Designing a nanobody against a YopX domain protein

The target is a YopX protein domain-containing protein: MGVRRSDYLIIGYDIGYDQYHPDKYDEFEELNEIKEEGKLTYLIDFMNGEYFFVGEIIKCDEEGINGFGTVCLEEHSYEFIDSRMRVKRYIKEKFGMKNVLPRLYLINHFS

The starting nanobody, numbered sequentially rather than by an antibody scheme: QVQLQESGGGLVQPGGSLRLSCAASGSDFDDNPMGWYRQAPGKQREQVATIGDDGSTNYADSVKGRFTISRDNAKNTVYLQMNSLKPEDTAVYYCNALYLDENDKPRSSWGQGTQVTVSS

Predicted starting complex, target first:
């Protein structure tokens, strides 16, 4: 039985695994299925129940096939700031959470 | 839309101090990165100081140690405390805000400007 690892570089925020409700799976599926650069996604730790990230994908490597190559990010670039603003707006509107501060995360996601 | 109104400009002697204020309306202020820019006659507008939604600040080298940007999210206001003023600080000072429009596109809003004159 193989454990699969996919790697993500996101600008995002861990809203907490307790925000996931299995009886409402369809409500989460739309973003949970999106795994492409520049898109808002959910990364939900179904294996261990440790996190529920909401964020915009900078890089992704599904099942560790391709790698990221070289990534250079300016912490205060307009692209970084704009992404943070969009993620904050989404979290506020969808989950009612204010004063969150999305950050850059490298996530080794096991499934 | 974000609307911005500056105040606090005026005439001051070299070595003096002024505090500029910029009141914002029409958006979620807490989420808006803010900044102060200035333009002297015959010059291009230049960044003076910025403050992010995370509270991080950045300053032009020419004002480091003399100017302090701050924000009061309860009052929807950003400030520029200007100390040890020099004649070369003479300019119109503009407030700037970054915001997302209704389509999640980044936009910039500018105030009308407030004149600062440093002269003997």
């Amino acid at each position: 039985m193989g454990v699969r690892r996919s790697d993500y570089l996101i600008i995002g925020y861990d809203i907490g695994y307790d925000q996931y409700h299995p009886d409402k799976y369809d409500e989460f599926e739309e973003l949970n299925e999106i795994k492409e650069e520049g898109k808002l996604t959910y990364l939900i730790d179904f294996m261990n129940g440790e996190y529920f990230f909401v964020g915009e994908i900078i890089k992704c490597d599904e099942e560790g096939i391709n790698g990221f190559g070289t990534v250079c990010l300016e912490e205060h670039s307009y692209e970084f700031i704009d992404s943070r603003m969009r993620v904050k707006r989404y979290i506020k509107e969808k989950f009612g959470m204010k004063n969150v501060l999305p950050r850059l995360y490298l996530i080794n996601h096991f499934s | 839309q974000v609307q911005l109104q500056e105040s606090g400009g005026g005439l001051v002697q070299p070595g003096g101090s002024l505090r500029l204020s910029c009141a914002a309306s029409g958006s979620d202020f807490d989420d808006n990165p803010m900044g102060w820019y200035r333009q002297a006659p015959g010059k291009q507008r230049e960044q003076v100081a910025t403050i992010g939604d995370d509270g991080s600040t950045n300053y032009a080298d020419s004002v480091k140690g003399r100017f302090t940007i701050s924000r009061d999210n309860a009052k929807n206001t950003v400030y520029l405390q200007m100390n040890s003023l020099k004649p070369e600080d003479t300019a119109v000072y503009y407030c700037n805000a970054l915001y997302l429009d209704e389509n999640d596109k980044p936009r910039s809003s500018w105030g009308q400007g407030t004149q600062v004159t440093v002269s003997s």

Every structure and every verdict on binding here comes from a computed prediction, with nothing measured.

1. What happens when the binder trades two aspartates for neutral residues in D53N+D104L? The mutant is expected to be a much weaker binder. In the starting design, D53 in CDR2 forms salt bridges with target R84 and K88, while D104 in CDR3 lies against target R86 and pairs with R89. The mutant cannot be placed reliably on the target, so lost charge pairing is only a plausible cause. The start remains the working design.

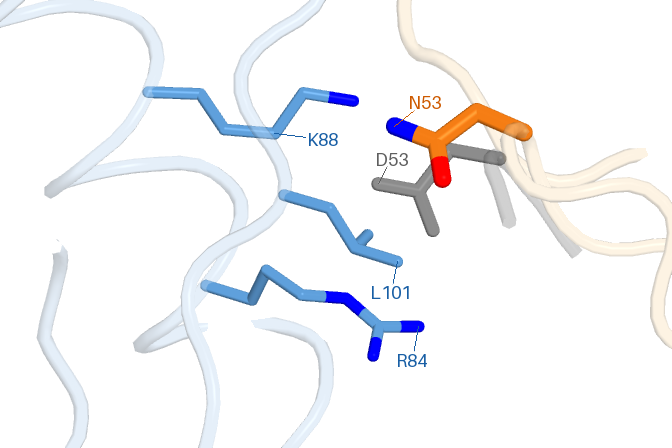
D53N is overlaid on the earlier pose, with the old side chain in gray, the new one in orange and target R84, K88 and L101 in blue. The close-ups each come from a single predicted structure, whose polar contacts are dashed; some don't hold up in repeat predictions, and the text doesn't count them.

2. How does Y99Q+L100A in CDR3 fare? Predicted affinity decreases sharply. Binder Y99 only grazes target M85, but L100 rests against M85, R86 and R89 and makes a backbone hydrogen bond to R89. Alanine probably leaves that helical surface uncovered, though the mutant has no dependable pose and either mutation could contribute.

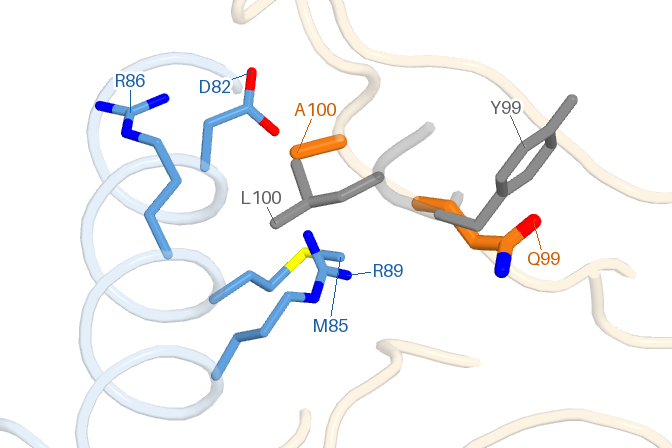
Y99Q+L100A is shown with target D82, M85, R86 and R89.

3. What about Y99R+D101S in the same loop? It is predicted to destabilize the complex greatly. Binder D101 originally makes a backbone hydrogen bond to target R89. Adding positive charge and removing negative charge may suit this basic helix poorly, but no trustworthy binding geometry emerges to check that idea.

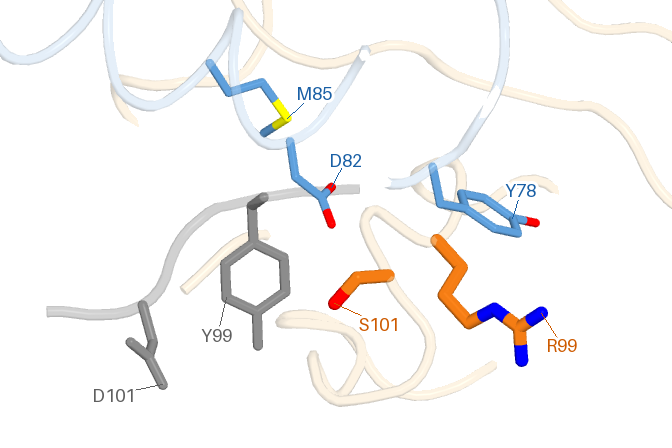
Y99R+D101S is overlaid on the earlier pose beside target Y78, D82 and M85.

4. What does a large aromatic residue do in D104W? Predicted affinity increases, and this becomes the working design. The salt bridge to target R89 gives way to tryptophan packing against R86, R89 and Y90. A broad ring can lie along arginine side chains and meet a tyrosine, which seems to outweigh the lost charge pair. Binder P33 also loses its contact with target M85, and binder L100 its backbone bond to R89.

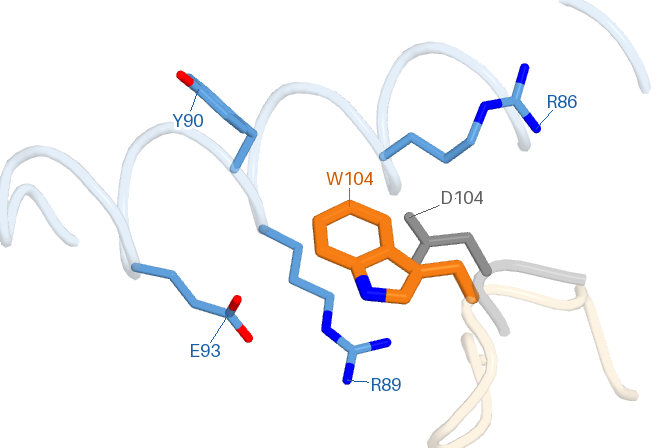
D104W is shown with target R86, R89, Y90 and E93.

5. Where does D28I+W104D lead? The result is expected to be a far weaker binder. Restoring D104 recovers its salt bridge and binder L100's backbone bond to target R89, but gives up target Y90. In CDR1, isoleucine cannot replace D28's salt bridge to target K92, and binder D31 loses that lysine too. Losses in both loops probably matter.

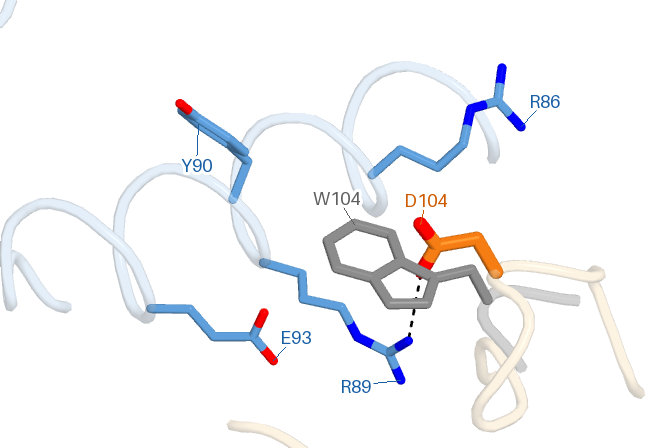
W104D is shown with target R86, R89, Y90 and E93.

6. How do the smaller side chains of L98V+D101G perform? They are predicted to destabilize the complex. In CDR3, L98 reaches target Y78 and M85, whereas valine reaches only M85. Glycine keeps the backbone bond to target R89, so reduced hydrophobic packing or a more flexible loop may be responsible.

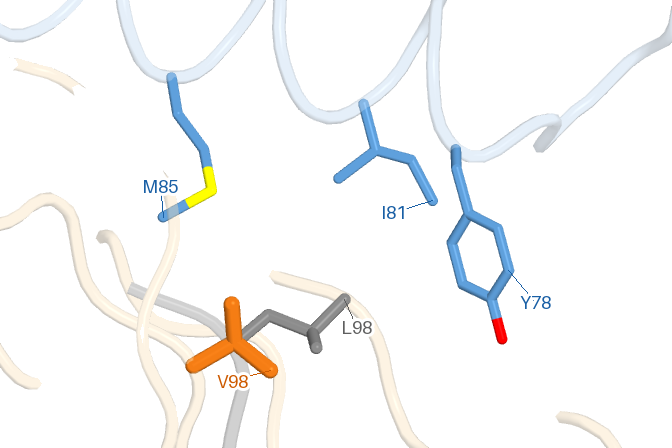
L98V is shown with target Y78, I81 and M85.

7. What follows from G52L+P106R? The pair is predicted to stabilize the complex and joins the working design. In CDR2, glycine had no lasting contact, while leucine settles against target H76 and I81. In CDR3, proline touched target D82, while arginine forms a salt bridge with it and also lies along Y78 and M85. Binder P33 regains target M85, and binder N58 meets target H76. Both mutations add plausible interactions, so neither earns sole credit.

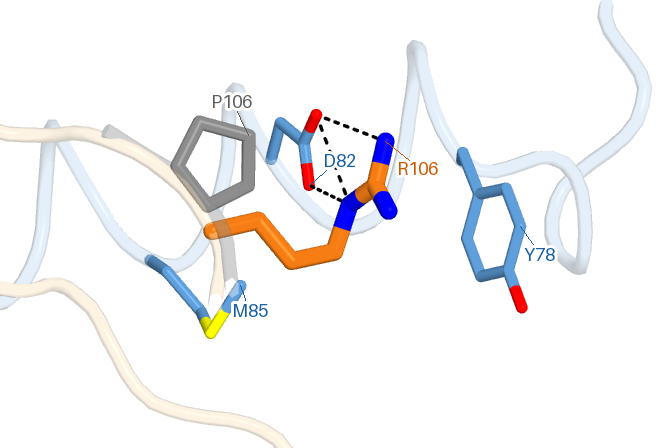
P106R is shown with target Y78, D82 and M85.

8. What is the effect of adding an acid with S108E? Predicted affinity is essentially unchanged, and the working design keeps serine. Neither residue engages the target steadily from this CDR3 position. Binder D31 loses target K92 and binder N58 loses target H76, suggesting that those contacts count for little.

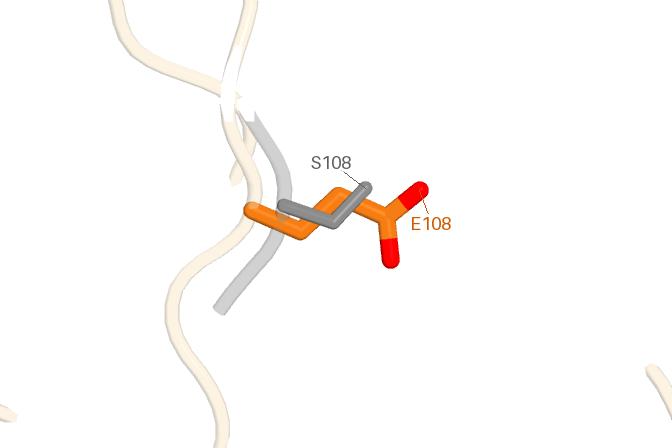
S108E is shown with no target residue near enough to draw.

9. How does the complex respond to D31N+T50A? Its predicted affinity decreases. Binder D31 pairs with target K88 and K92, whereas asparagine offers only packing and a hydrogen bond to K88. In CDR2, alanine loses threonine's faint contact with target H76. Binder N58 and R106 also slip off target H76 and M85, respectively, so the missing charge is just one possible cause.

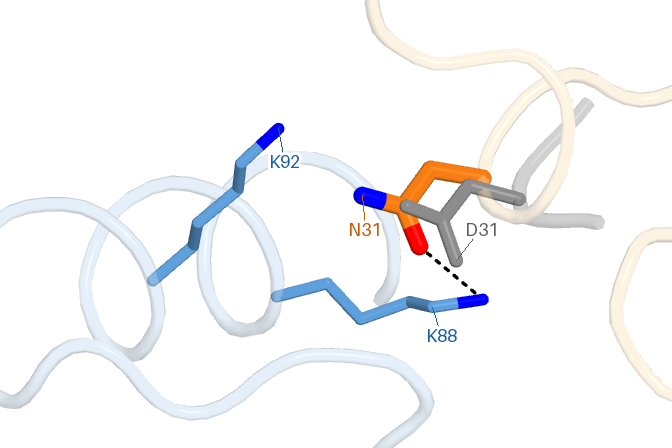
D31N is shown with target K88 and K92.

10. And D31Q by itself? It is expected to bind about equally well and is not adopted. Glutamine replaces the salt bridges with a backbone hydrogen bond to target K88 and a hydrogen bond to N99. Nearby, binder N32 gains target M85 and K88, binder P33 shifts to target I81, and binder D28 loses target K92. These rearranged CDR1 contacts may compensate for the lost charge.

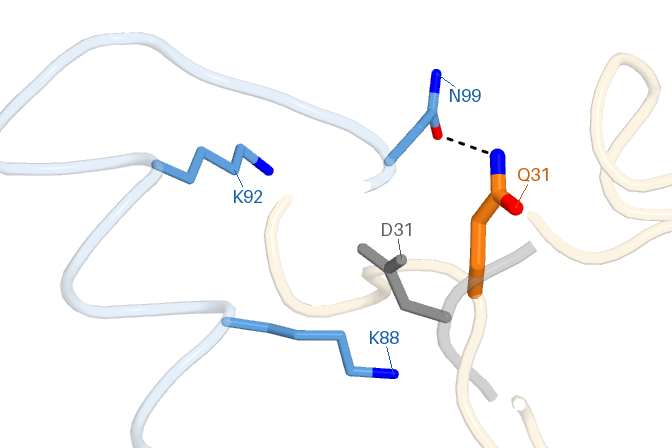
D31Q is shown with target K88, K92 and N99.

11. What does S56N do in CDR2? The predicted stability of the complex holds level, so serine stays. Its hydrogen bond to target H76 is exchanged for one from asparagine to E75, apparently an even trade along this target loop.

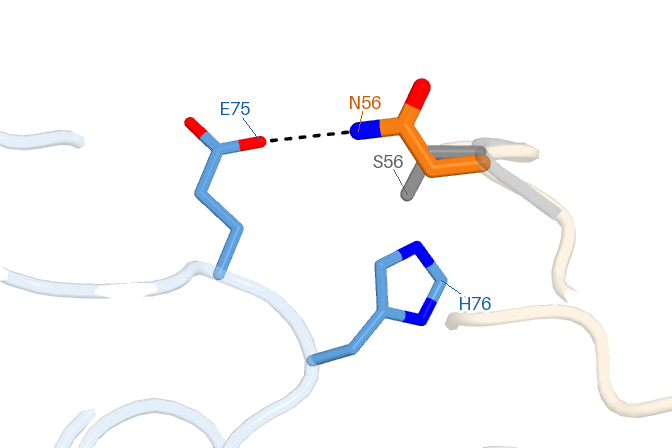
S56N is shown with target E75 and H76.

12. How does an aromatic ring compare with arginine in R106Y? The mutant is expected to be a much weaker binder. Tyrosine still lies against target D82 and M85, but loses Y78 and the salt bridge to D82, while binder N58 leaves target H76. This single mutation suggests that arginine's charge and reach matter more than bulk alone.

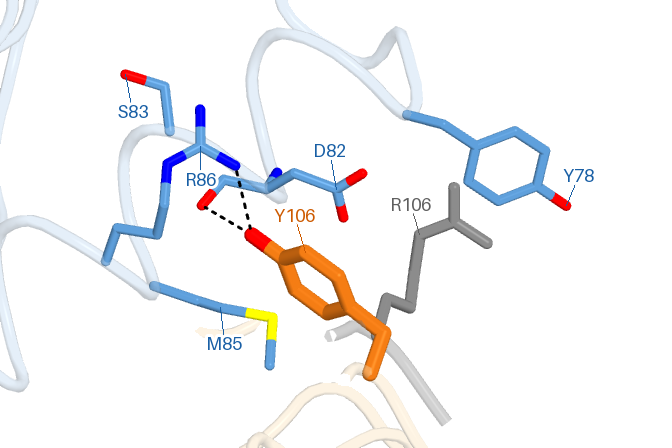
R106Y is shown with target Y78, D82, M85 and R86.

13. What comes of D31E+D101N? Predicted affinity stays about the same, and neither mutation is kept. The longer glutamate loses aspartate's salt bridges and merely brushes target K88, further evidence that these bridges are dispensable. Asparagine preserves the bond to target R89, as is reasonable for a backbone interaction.

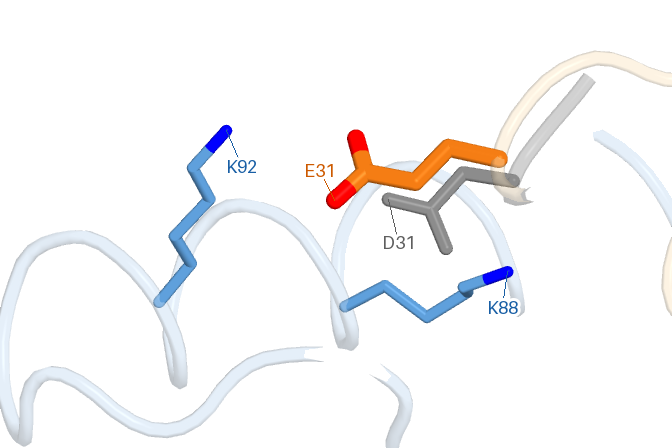
D31E is shown with target K88 and K92.

14. What if CDR3 takes two tyrosines, D101Y+W104Y? They are predicted to destabilize the complex severely. Binder Y101 retains the backbone bond to target R89. Binder Y104 still covers target R86 and R89, but exchanges Y90 packing for a hydrogen bond to E93. The smaller ring may be a poor substitute for tryptophan, although a cost from bulk at 101 cannot be excluded.

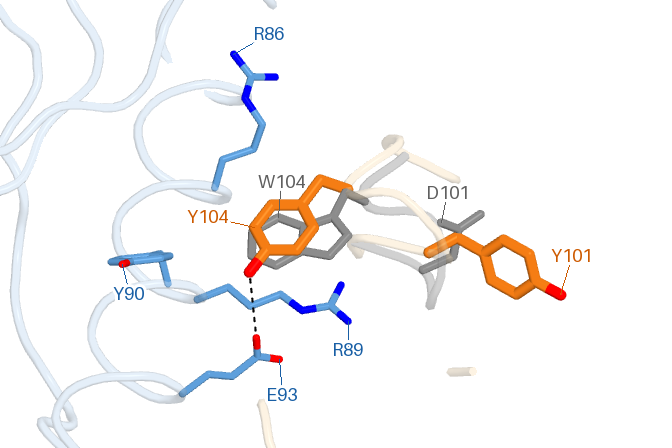
D101Y+W104Y is shown with target R86, R89, Y90 and E93.

15. Which way does D30E+D54S move the design? It is expected to be a stronger binder and becomes the working design. In CDR1, either acid at 30 only skims target K88 and N99. In CDR2, serine gives up aspartate's packing and salt bridge with target R84, keeps L101 and hydrogen-bonds to E75. Binder L52 now reaches E75 as well. Removing an acid near that target glutamate may relieve repulsion, though the two mutations are not tested separately.

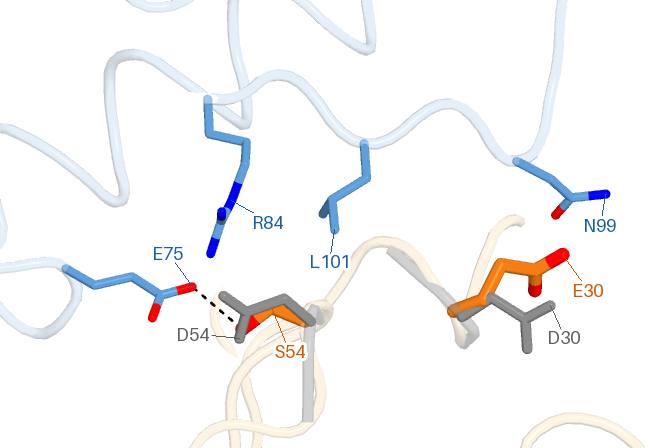
D30E+D54S is shown with target E75, R84, N99 and L101.

16. How does L52N+R106V turn out? Predicted affinity decreases steeply. Leucine's packing against target E75, H76 and I81 gives way to glancing contacts from asparagine, and binder S54 loses its bond to E75. Valine still touches target D82 and M85, but misses Y78 and cannot form a salt bridge. Both loops probably lose grip.

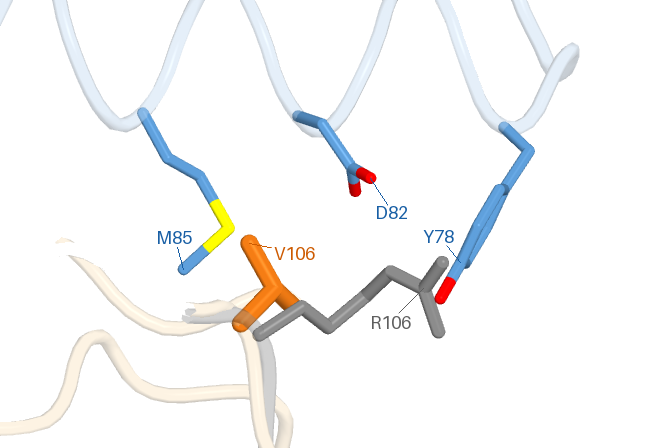
R106V is shown with target Y78, D82 and M85.

17. What do two glycines bring in S56G+L98G? They bring a large decrease in predicted affinity. Binder S56 loses its hydrogen bond to target H76, and binder L98's now light contacts with target Y78, I81 and M85 dwindle to M85 alone. These modest losses hardly explain so large an effect, but glycine may also loosen the loops.

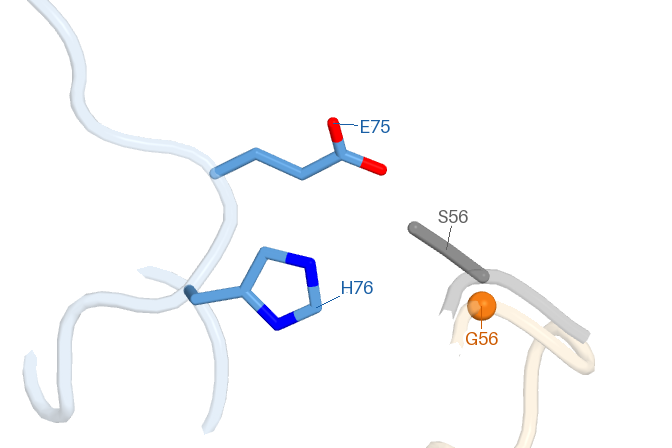
S56G is shown with target E75 and H76.

18. What does lengthening a CDR2 amide with N58Q do? The complex is predicted to be about as stable as before, and asparagine is retained. Both side chains rest against target H76, so the extra length appears to add nothing.

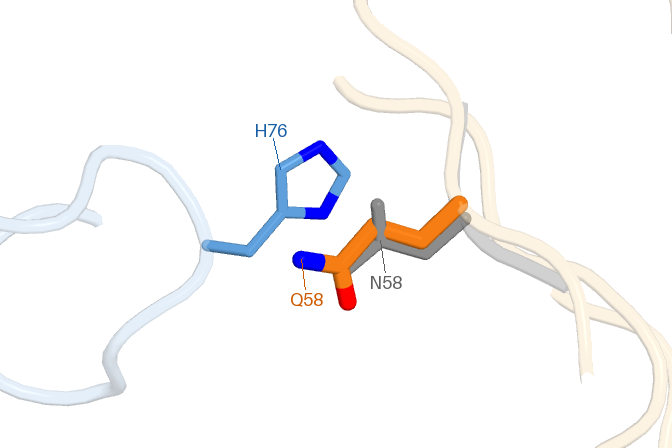
N58Q is shown with target H76.

19. How does R106Y behave now that the binder carries E30 and S54? It is again predicted to destabilize the complex greatly. Tyrosine touches target D82 and hydrogen-bonds to its backbone and to R86, but loses the salt bridge and the packing against Y78 and M85. The new hydrogen bonds apparently cannot replace what arginine supplies.

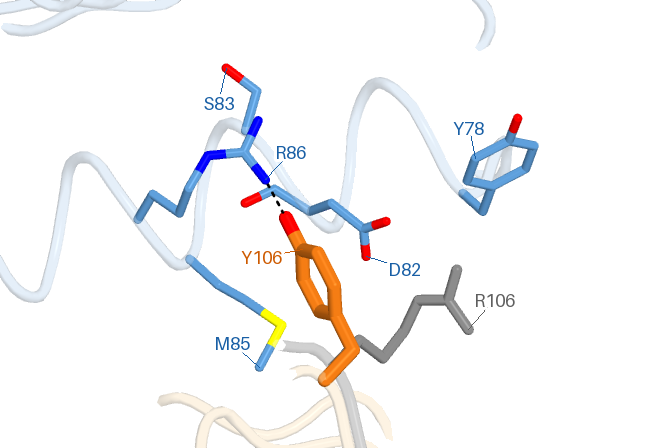
R106Y is shown with target Y78, D82, M85 and R86.

The best design overall carries D30E+G52L+D54S+D104W+P106R. Its interface is modelled with confidence, and it is expected to be a far stronger binder than the start.

Its sequence: QVQLQESGGGLVQPGGSLRLSCAASGSDFEDNPMGWYRQAPGKQREQVATILDSGSTNYADSVKGRFTISRDNAKNTVYLQMNSLKPEDTAVYYCNALYLDENWKRRSSWGQGTQVTVSS

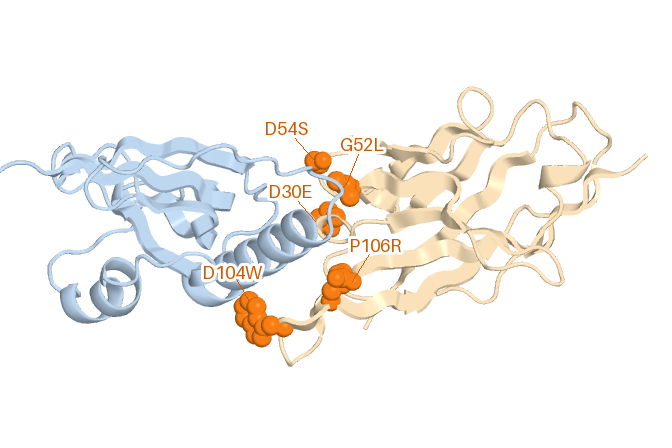
The whole final complex shows the target in pale blue and the binder in pale orange, with side chains that differ from the start as orange spheres.

The predictions favor a CDR3 that covers the target helix with large, well-matched side chains. The clearest preferences are tryptophan at 104, against target R86, R89 and Y90, and arginine at 106, pairing with target D82 while lying along Y78 and M85. Paired mutations also support keeping the binder's leucines at 98 and 100. Position 101 bonds through the backbone and appears to accept asparagine.

In CDR2, they favor leucine at 52 against target E75, H76 and I81, a small neutral hydrogen-bonding residue at 54, and an acid at 53 facing target R84 and K88, though each rests on paired mutations. Binder positions 56 and 58 tolerate similar polar residues. In CDR1, D28 and D31 complement target K92 and K88, with room for glutamine or glutamate at 31.

The predictions argue against replacing binder W104 or R106, shrinking the interface leucines, or introducing glycines at contact positions. They also suggest judging each salt bridge by its surroundings: every mutant that loses the one to target D82 has much lower predicted affinity, while those from binder positions 54 and 104 disappear in mutants predicted to bind more strongly.